Q: Which surface of the target, a putative quinol monooxygenase from Mangrovibacterium, does this antibody Fv cover?

Target: MINVIATFAVLKEQTDCFLELAEELVNETVKEAGCIEYELIRDQDSRSVFIMVEKWESKEHLDSHSNSDHFRRIIPQISKLVEQEITVRVCNKVF

Starting antibody: VH: QVQLVESGGGVVQPGRSLRLSCAASGFTLSKYLMHWVRQTTGKGLEWVAIIINGEIFTYYADSVKGRLTISRDNSKNTLYLQMNSLRVEDTALYYCARDFLDDDPSGLAFDIWGQGTMVTVSS VL: DIQMTQSPSTLSASVGDRVTITCRASQSINNGLAWYQQKPGKAPNLLIYKASTLQSGVPSRFSGSGSGTEFTLTISSLQPDDFATYYCQQEIPNLTFGQGTRVEIK

Co-folded model of the target and the binder:
């Protein structure tokens, strides 16, 4: 069981474009084997900051996700919309 | 003036390593997707690697997976290609290339190229 | 992976000719195709991206068309500076290049 937090500091003028790409990414990712959770949430105060909250059955499933056709197609486009590099923390559940 | 300058090529024996450098000037390298592309007379142009978000999102052509590593040093505005376990078929002119920025992020095309650095792998 | 096939491999033409180069994708790539020009001893130059959008500074005699699986680069009136090798490239997801088309003086 692998928990992932990915944070996107999106350029303010590009949030609609980002949301369109992120929705496509979520719709494809939830079909993947081993995807338990894959939800985008938005910071209440910093409205251009978004977080992908993920849960995967295994590290191998997470690796398959990052090499999937939809991820490899969409993540380069998303990376053009952020003002800072995307941060990713791969975590184990403690409780 | 926007420029990319590759260096670090040379002649090496199979199984050895080389590190290629690509110095960027006139723009901030970390704001762009950056690539390595190689060229031979037999195979033409072949995309090799991309770096998207630091070293977290890197992708490679199947022919080089596990042997080549793309990286960058933002403080030096420089892109790297670490080449390990080199093979004769890795002999090529290696370019670094900048992915363009557009209002529509859907395209991946290379608007700025360096001059290339030659890598020759032979015994 | 998506394969990109260019035709012809070599083309002989005279100054003033209309030149057409074709690139075919093994499956639909929508409009995700770029065209490059390369002269001997030089790096490739981007001509066209997203199938039909002309890169800044590229002469208007160059044009691109097509979508899906078949794409065309056209030079409306060939100039001496246009004798070069032309490559198509699938932009997303594989970044695959065609094998190139060399345009030679007749």
């Amino acid at each position: 069981m692998i928990n992932v937090i990915a944070t996107f500091a999106v350029l303010k003028e590009q949030t609609d474009c980002f949301l369109e790409l992120a929705e496509e990414l979520v719709n494809e990712t939830v079909k993947e084997a081993g995807c338990i959770e894959y939800e985008l949430i938005r910071d209440q105060d910093s409205r251009s900051v978004f977080i992908m909250v993920e849960k995967w059955e295994s590290k191998e499933h997470l690796d398959s996700h990052s090499n999937s056709d939809h991820f490899r197609r969409i993540i380069p486009q998303i990376s053009k919309l952020v003002e800072q590099e995307i941060t990713v923390r791969v975590c184990n559940k403690v409780f | 003036q926007v420029q990319l300058v590759e260096s670090g090529g040379g002649v090496v024996q199979p199984g050895r390593s080389l590190r290629l450098s690509c110095a960027a000037s006139g723009f901030t390298l970390s704001k762009y997707l950056m690539h390595w592309v190689r060229q031979t007379t037999g195979k033409g142009l072949e995309w090799v690697a991309i770096i998207i978000n630091g070293e977290i999102f890197t992708y490679y052509a199947d022919s080089v997976k596990g042997r080549l590593t793309i990286s960058r040093d933002n403080s030096k505005n420089t892109l790297y290609l670490q080449m390990n376990s080199l093979r004769v078929e890795d002999t090529a002119l290696y370019y670094c290339a900048r992915d363009f920025l557009d209002d529509d992020p859907s395209g991946l095309a290379f608007d700025i190229w360096g001059q290339g650095t030659m890598v020759t792998v032979s015994s | 992976d998506i394969q990109m096939t260019q035709s012809p491999s070599t083309l002989s033409a005279s100054v003033g000719d209309r030149v057409t180069i074709t690139c075919r994708a093994s499956q639909s790539i929508n409009n995700g195709l770029a065209w490059y020009q390369q002269k001997p001893g030089k790096a490739p130059n981007l001509l066209i991206y997203k199938a039909s959008t002309l890169q800044s500074g590229v002469p208007s005699r160059f044009s691109g068309s097509g979508s899906g699986t078949e794409f065309t680069l056209t030079i409306s009136s060939l100039q001496p500076d246009d004798f070069a090798t032309y490559y198509c490239q699938q932009e997303i997801p594989n970044l695959t290049f065609g094998q190139g088309t060399r345009v030679e003086i007749k």

A: A largely helical face, from Ser66 to Leu81, and the adjoining loop and strand through Val88. All structures and binding changes here are computed, not measured. H: and L: mark the antibody's heavy and light chains, each numbered sequentially; unprefixed residues are the target's.

Q: The first step is H:Phe57Tyr+L:Pro93Leu. In CDR-H2, the phenylalanine rests on Phe71, Ile75, Ile86 and Val88; in CDR-L3, the proline meets Arg73. Does this make a stronger partner?

A: Yes, a far stronger one by prediction, and it becomes the incumbent, the design to beat. H:Tyr57 keeps Phe71 and Ile75, while L:Leu93 meets Arg72. That arginine gains a hydrogen bond from L:Asn94 and loses a repulsive neighbour, H:Lys65. This may explain the gain, though neither replacement is isolated.

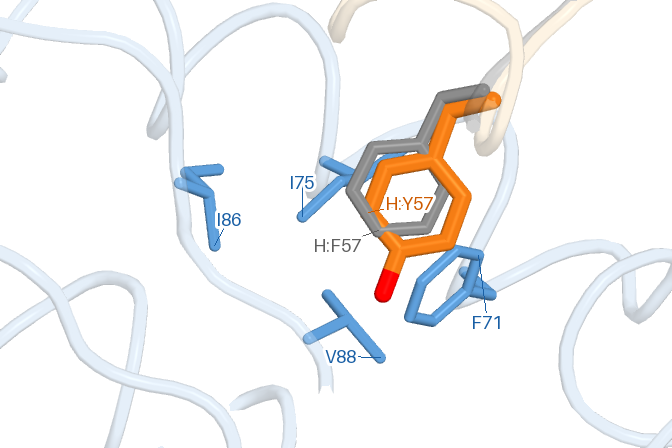
H:Phe57Tyr beside Phe71, Ile75, Ile86 and Val88, with the old side chain gray, the new orange and target residues blue. These views use one predicted model apiece and draw its polar contacts as dashes; the discussion ignores those that don't recur across predictions.

Q: Suppose H:Ile56His+H:Tyr57Pro replaces the residues covering Val88, Phe71 and Ile75. Is the binder poorer?

A: Yes, it is predicted to be much poorer. H:His56 reaches Phe71, Ile75 and Ile86, but H:Pro57 only grazes Ser66. Proline probably sacrifices aromatic packing and constrains the loop.

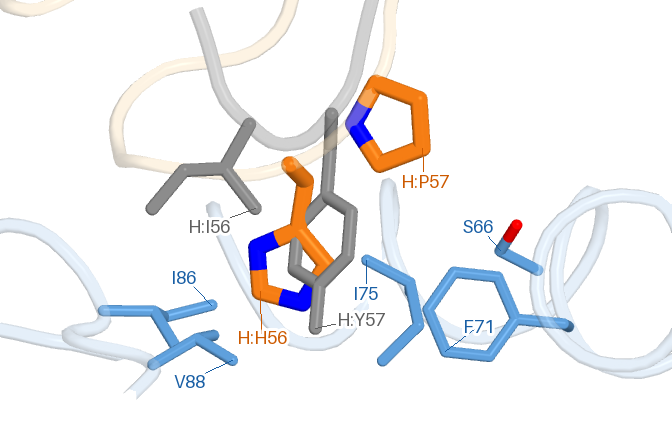
H:Ile56His+H:Tyr57Pro with Ser66, Phe71, Ile75, Ile86 and Val88.

Q: H:Leu33 in CDR-H1 lies against Pro76 and Lys80, and H:Asn53 in CDR-H2 hydrogen-bonds to Ile86's backbone. How does H:Leu33Tyr+H:Asn53Tyr affect recognition?

A: Predicted recognition suffers badly. The complex cannot be modelled reliably, so crowding by the larger rings is only a guess.

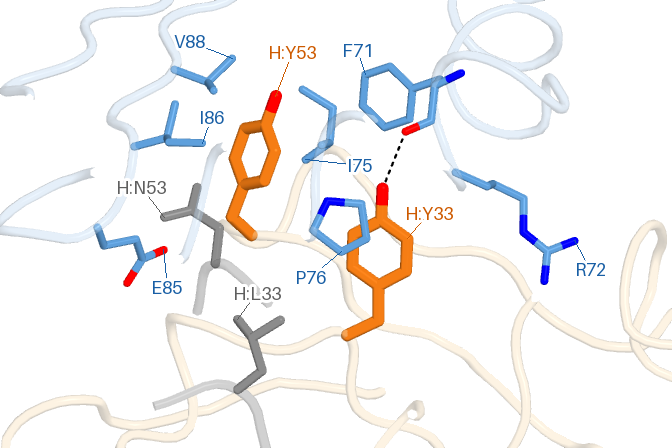
H:Leu33Tyr+H:Asn53Tyr with Phe71, Ile75, Pro76, Glu85 and Ile86.

Q: Would H:Lys31Gln+H:Ser106Ala beat the incumbent? The lysine in CDR-H1 brushes Glu83, and the serine in CDR-H3 brushes Gln77.

A: Probably not; it is predicted to fall short. H:Gln31 makes no lasting contact, and H:Ala106 skims Gln77 and Lys80. A weak attraction to Glu83 may be lost, but such marginal contacts explain little.

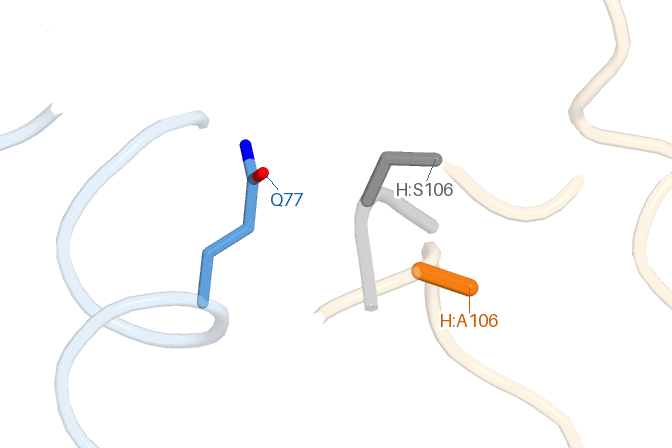
H:Ser106Ala beside Gln77.

Q: Which way does H:Tyr57Leu+H:Leu108Lys push binding? The tyrosine covers Phe71 and Ile75, and the CDR-H3 leucine covers Pro76.

A: Sharply downward, in the prediction, with no dependable placement of the antibody. Losing the ring could be costly, as could putting charge against nonpolar Pro76.

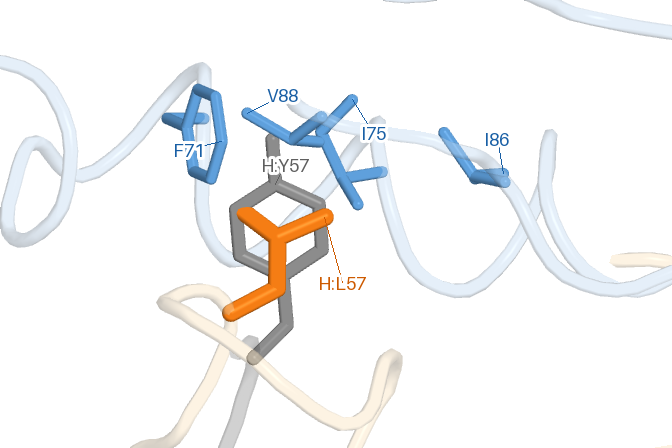
H:Tyr57Leu with Phe71, Ile75, Ile86 and Val88.

Q: Would H:Asn53Ala+H:Ile56Val hurt? The asparagine bonds to Ile86's backbone, and the isoleucine touches Val88.

A: No, it is predicted to help, and this becomes the incumbent. H:Ala53 gives up the hydrogen bond, only brushing Glu85 and Ile86, while H:Val56 retains Val88. H:Ile52 gains Ile75, H:Tyr57 gains Ser66, and H:Pro105 in CDR-H3 reaches Gln77. Smaller side chains may let the loops settle closer.

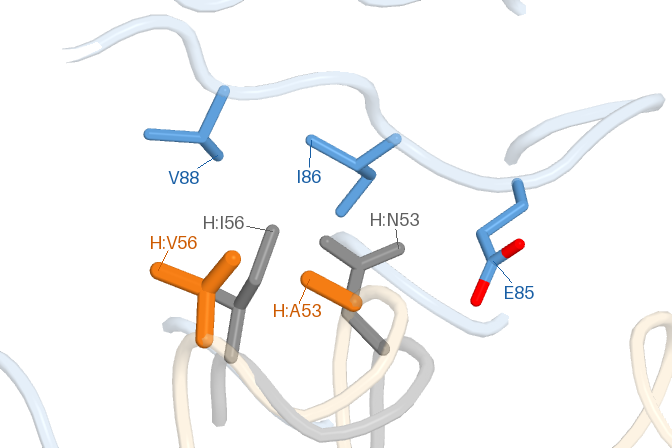
H:Asn53Ala+H:Ile56Val with Glu85, Ile86 and Val88.

Q: H:Ser106 grazes Gln77, and H:Gly107's backbone hydrogen-bonds to Lys80. Does H:Ser106Thr+H:Gly107Arg give a stronger partner?

A: No, a much weaker one is predicted. H:Thr106 presses on Gln77 and H:Arg107 keeps the bond, but H:Pro105 loses Cys17 and Gln77, and H:Asp103 loses its backbone bond to Gln14. Added bulk, with positive charge near Lys80, may displace CDR-H3.

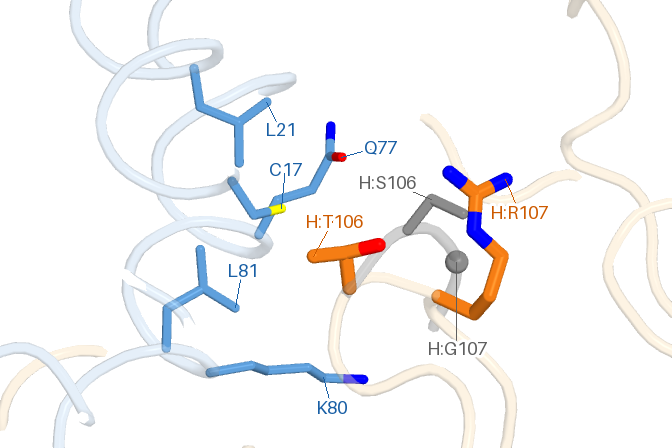
H:Ser106Thr+H:Gly107Arg with Cys17, Gln77, Lys80 and Leu81.

Q: Suppose the step is H:Ser106Thr+L:Asn30Ser. The serine skims Gln77, while the CDR-L1 asparagine has no consistent contact. Is binding poorer?

A: Yes, modelled binding is poorer. H:Thr106 still only skims Gln77 and L:Ser30 stays unengaged, so the contacts offer no explanation. The milder loss hints that H:Arg107 adds to the previous step's damage.

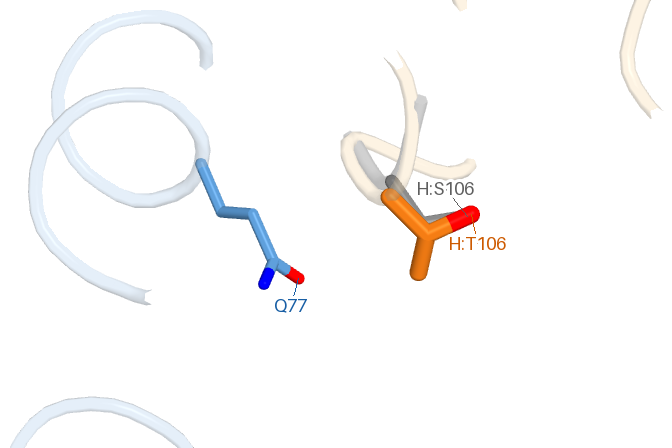
H:Ser106Thr beside Gln77.

Q: H:Tyr57 now spans Ser66, Phe71, Ile75 and Val88, while H:Pro105 sits against Cys17, Gln77 and Leu81. What does H:Tyr57Asn+H:Pro105His do to recognition?

A: It suffers greatly in the model. H:Asn57 holds no stable contact, H:His105 just reaches Lys80, and H:Lys65 again approaches Arg72. Both polar replacements seem to abandon largely hydrophobic patches.

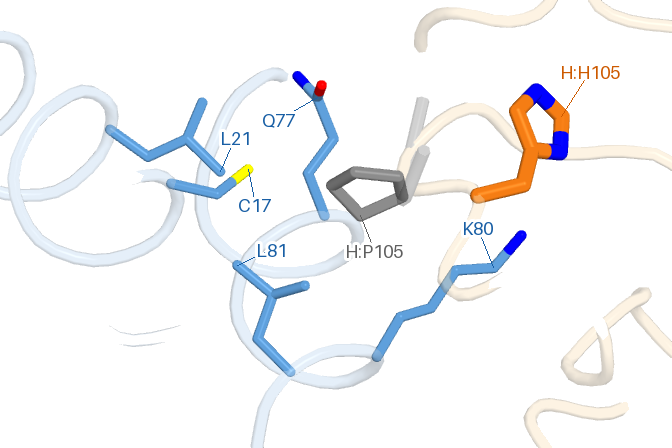
H:Pro105His with Cys17, Leu21, Gln77, Lys80 and Leu81.

Q: Would H:Leu29Phe+H:Phe100Leu outdo the incumbent? The CDR-H1 leucine has no regular target contact; the CDR-H3 phenylalanine bonds to Lys80 through its backbone.

A: Probably not; the prediction falls far short. H:Phe29 stays unengaged and H:Leu100 keeps the bond. However, H:Leu33 slips from Pro76 to Ser79, H:Pro105 leaves Gln77, and the framework's H:Arg72 loses its salt bridge to Glu85. The original side chains may support the loops from within.

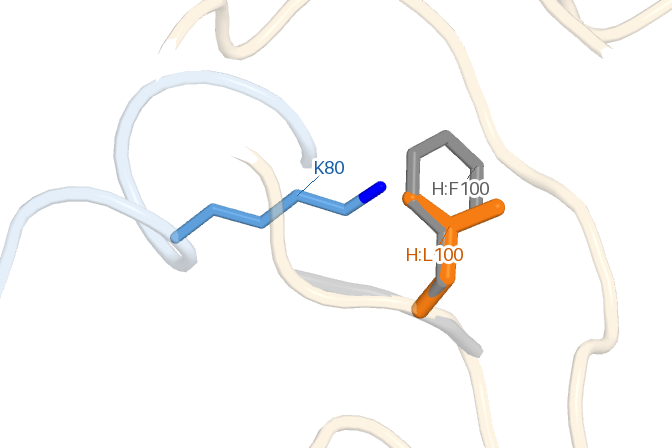
H:Phe100Leu beside Lys80.

Q: Where does H:Tyr57His+H:Pro105His take binding? The old residues cover the patches around Phe71 and Leu81, respectively.

A: Steeply downward, as computed. H:His57 keeps only Phe71, H:His105 grazes Lys80, and H:Phe100's bond to Lys80 disappears. Histidine's small, polar ring seems a poor substitute on these patches.

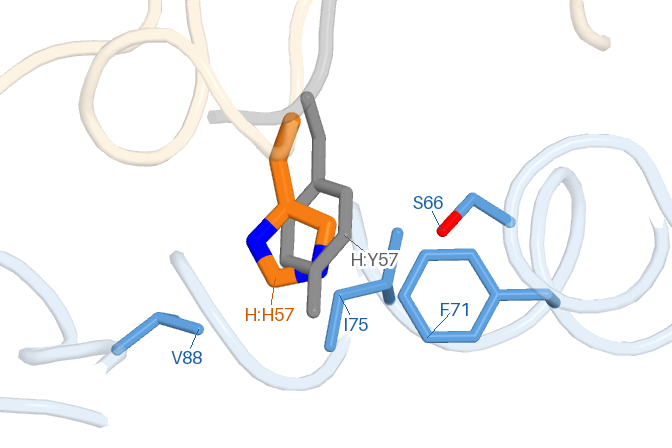
H:Tyr57His with Ser66, Phe71, Ile75 and Val88.

Q: Would H:Val56Met+H:Tyr57Phe hurt? The valine touches Val88, and the tyrosine spans Ser66, Phe71, Ile75 and Val88.

A: Yes, it is predicted to hurt, although the new residues keep all those contacts. Methionine's flexibility or the missing hydroxyl might matter, but the contacts cannot say.

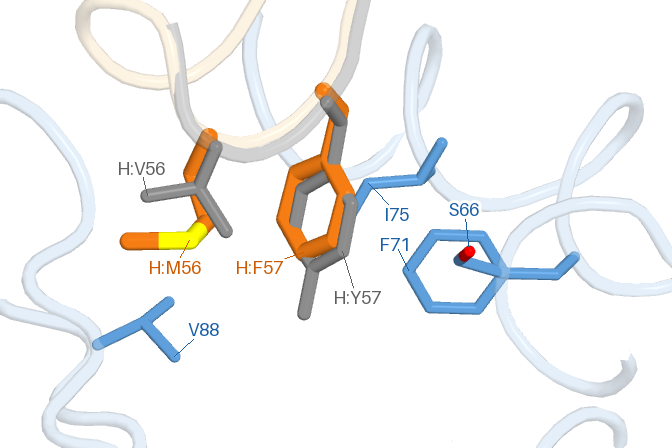
H:Val56Met+H:Tyr57Phe with Ser66, Phe71, Ile75 and Val88.

Q: In CDR-H2, H:Gly54's backbone bonds to Glu85; in CDR-H3, H:Leu101 leans on Lys80. Does H:Gly54Asn+H:Leu101Asn make a stronger partner?

A: No, a far weaker one by prediction. H:Asn54 preserves the bond, but H:Asn101 scarcely meets Lys80. Leucine probably suits lysine's hydrocarbon stem better, and the turn may prefer glycine.

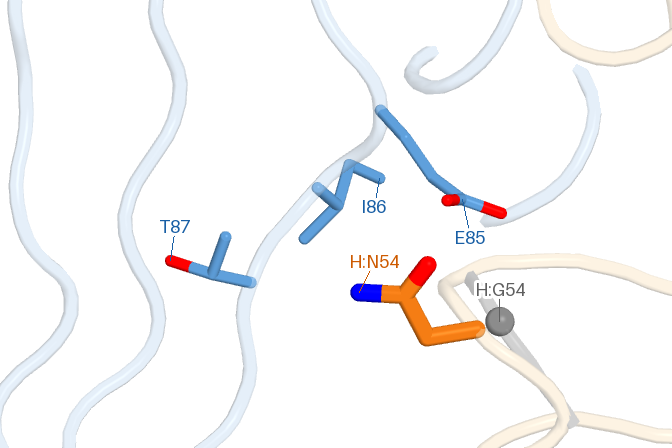
H:Gly54Asn with Glu85, Ile86 and Thr87.

Q: Suppose H:Glu55Asn+H:Tyr57Phe is present. The glutamate has no persistent contact, and the tyrosine covers Ser66 and the Phe71 patch. Is the binder poorer?

A: Yes, much poorer in the model. H:Asn55 remains unengaged, and H:Phe57 holds Phe71, Ile75 and Val88 but loses Ser66. That small difference hardly explains so large a drop.

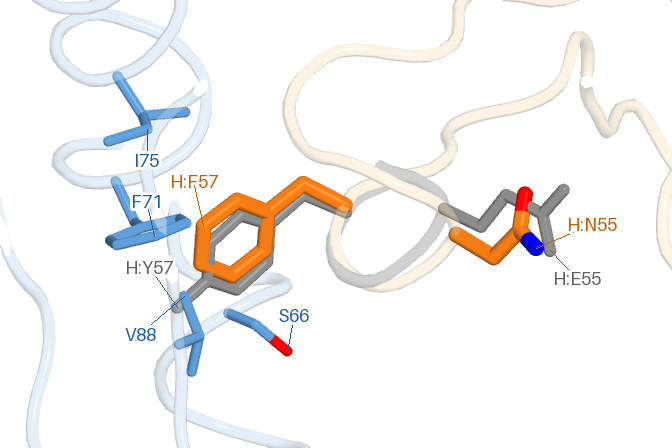
H:Glu55Asn+H:Tyr57Phe with Ser66, Phe71, Ile75 and Val88.

Q: How does H:Tyr57His+H:Asp99Glu affect recognition? The tyrosine covers that same patch, and the CDR-H3 aspartate forms a salt bridge with Lys80.

A: Predicted recognition suffers severely. H:His57 again retains only Phe71. H:Glu99 keeps the bridge and lies against Lys80, but H:Phe100 loses its bond there and H:Leu108 leaves Pro76. The longer acid may shift CDR-H3, compounding the reduced packing at H:His57.

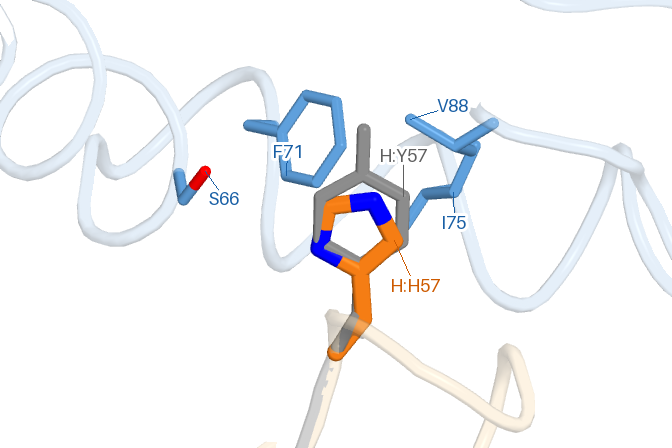
H:Tyr57His with Ser66, Phe71, Ile75 and Val88.

Q: Which design is best overall?

A: The one carrying H:Asn53Ala+H:Ile56Val+H:Phe57Tyr+L:Pro93Leu. It is predicted to bind far better than the start, with a confidently modelled interface.

Final antibody: VH: QVQLVESGGGVVQPGRSLRLSCAASGFTLSKYLMHWVRQTTGKGLEWVAIIIAGEVYTYYADSVKGRLTISRDNSKNTLYLQMNSLRVEDTALYYCARDFLDDDPSGLAFDIWGQGTMVTVSS VL: DIQMTQSPSTLSASVGDRVTITCRASQSINNGLAWYQQKPGKAPNLLIYKASTLQSGVPSRFSGSGSGTEFTLTISSLQPDDFATYYCQQEILNLTFGQGTRVEIK

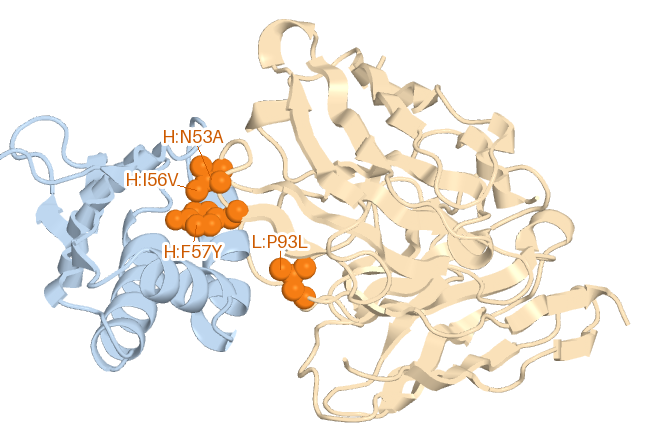
The final complex, with the target pale blue, the antibody pale orange and side chains that differ from the start as orange spheres.

Q: What does this target want from a binder?

A: The predictions favor hydrophobic cover: H:Tyr57 over Phe71 and Ile75, H:Pro105 against Cys17 and Leu81, and H:Leu33, H:Ile52 and H:Leu108 around Pro76. Compact H:Ala53 and H:Val56 suit the edge by Ile86 and Val88.

They also favor partners for the target's charges. Lys80 takes a salt bridge from H:Asp99, backbone bonds from H:Phe100 and H:Gly107, and packing from H:Leu101. Glu85 pairs with H:Arg72 and H:Gly54's backbone, while the target's Arg72 bonds to L:Asn94, with L:Leu93 next door.

Since replacements come in pairs, individual blame is uncertain. Still, the predictions argue against exchanging H:Tyr57, even for phenylalanine, making the hydrophobic contacts polar, enlarging the loop glycines, or bringing positive charge near the target's Arg72 and Lys80.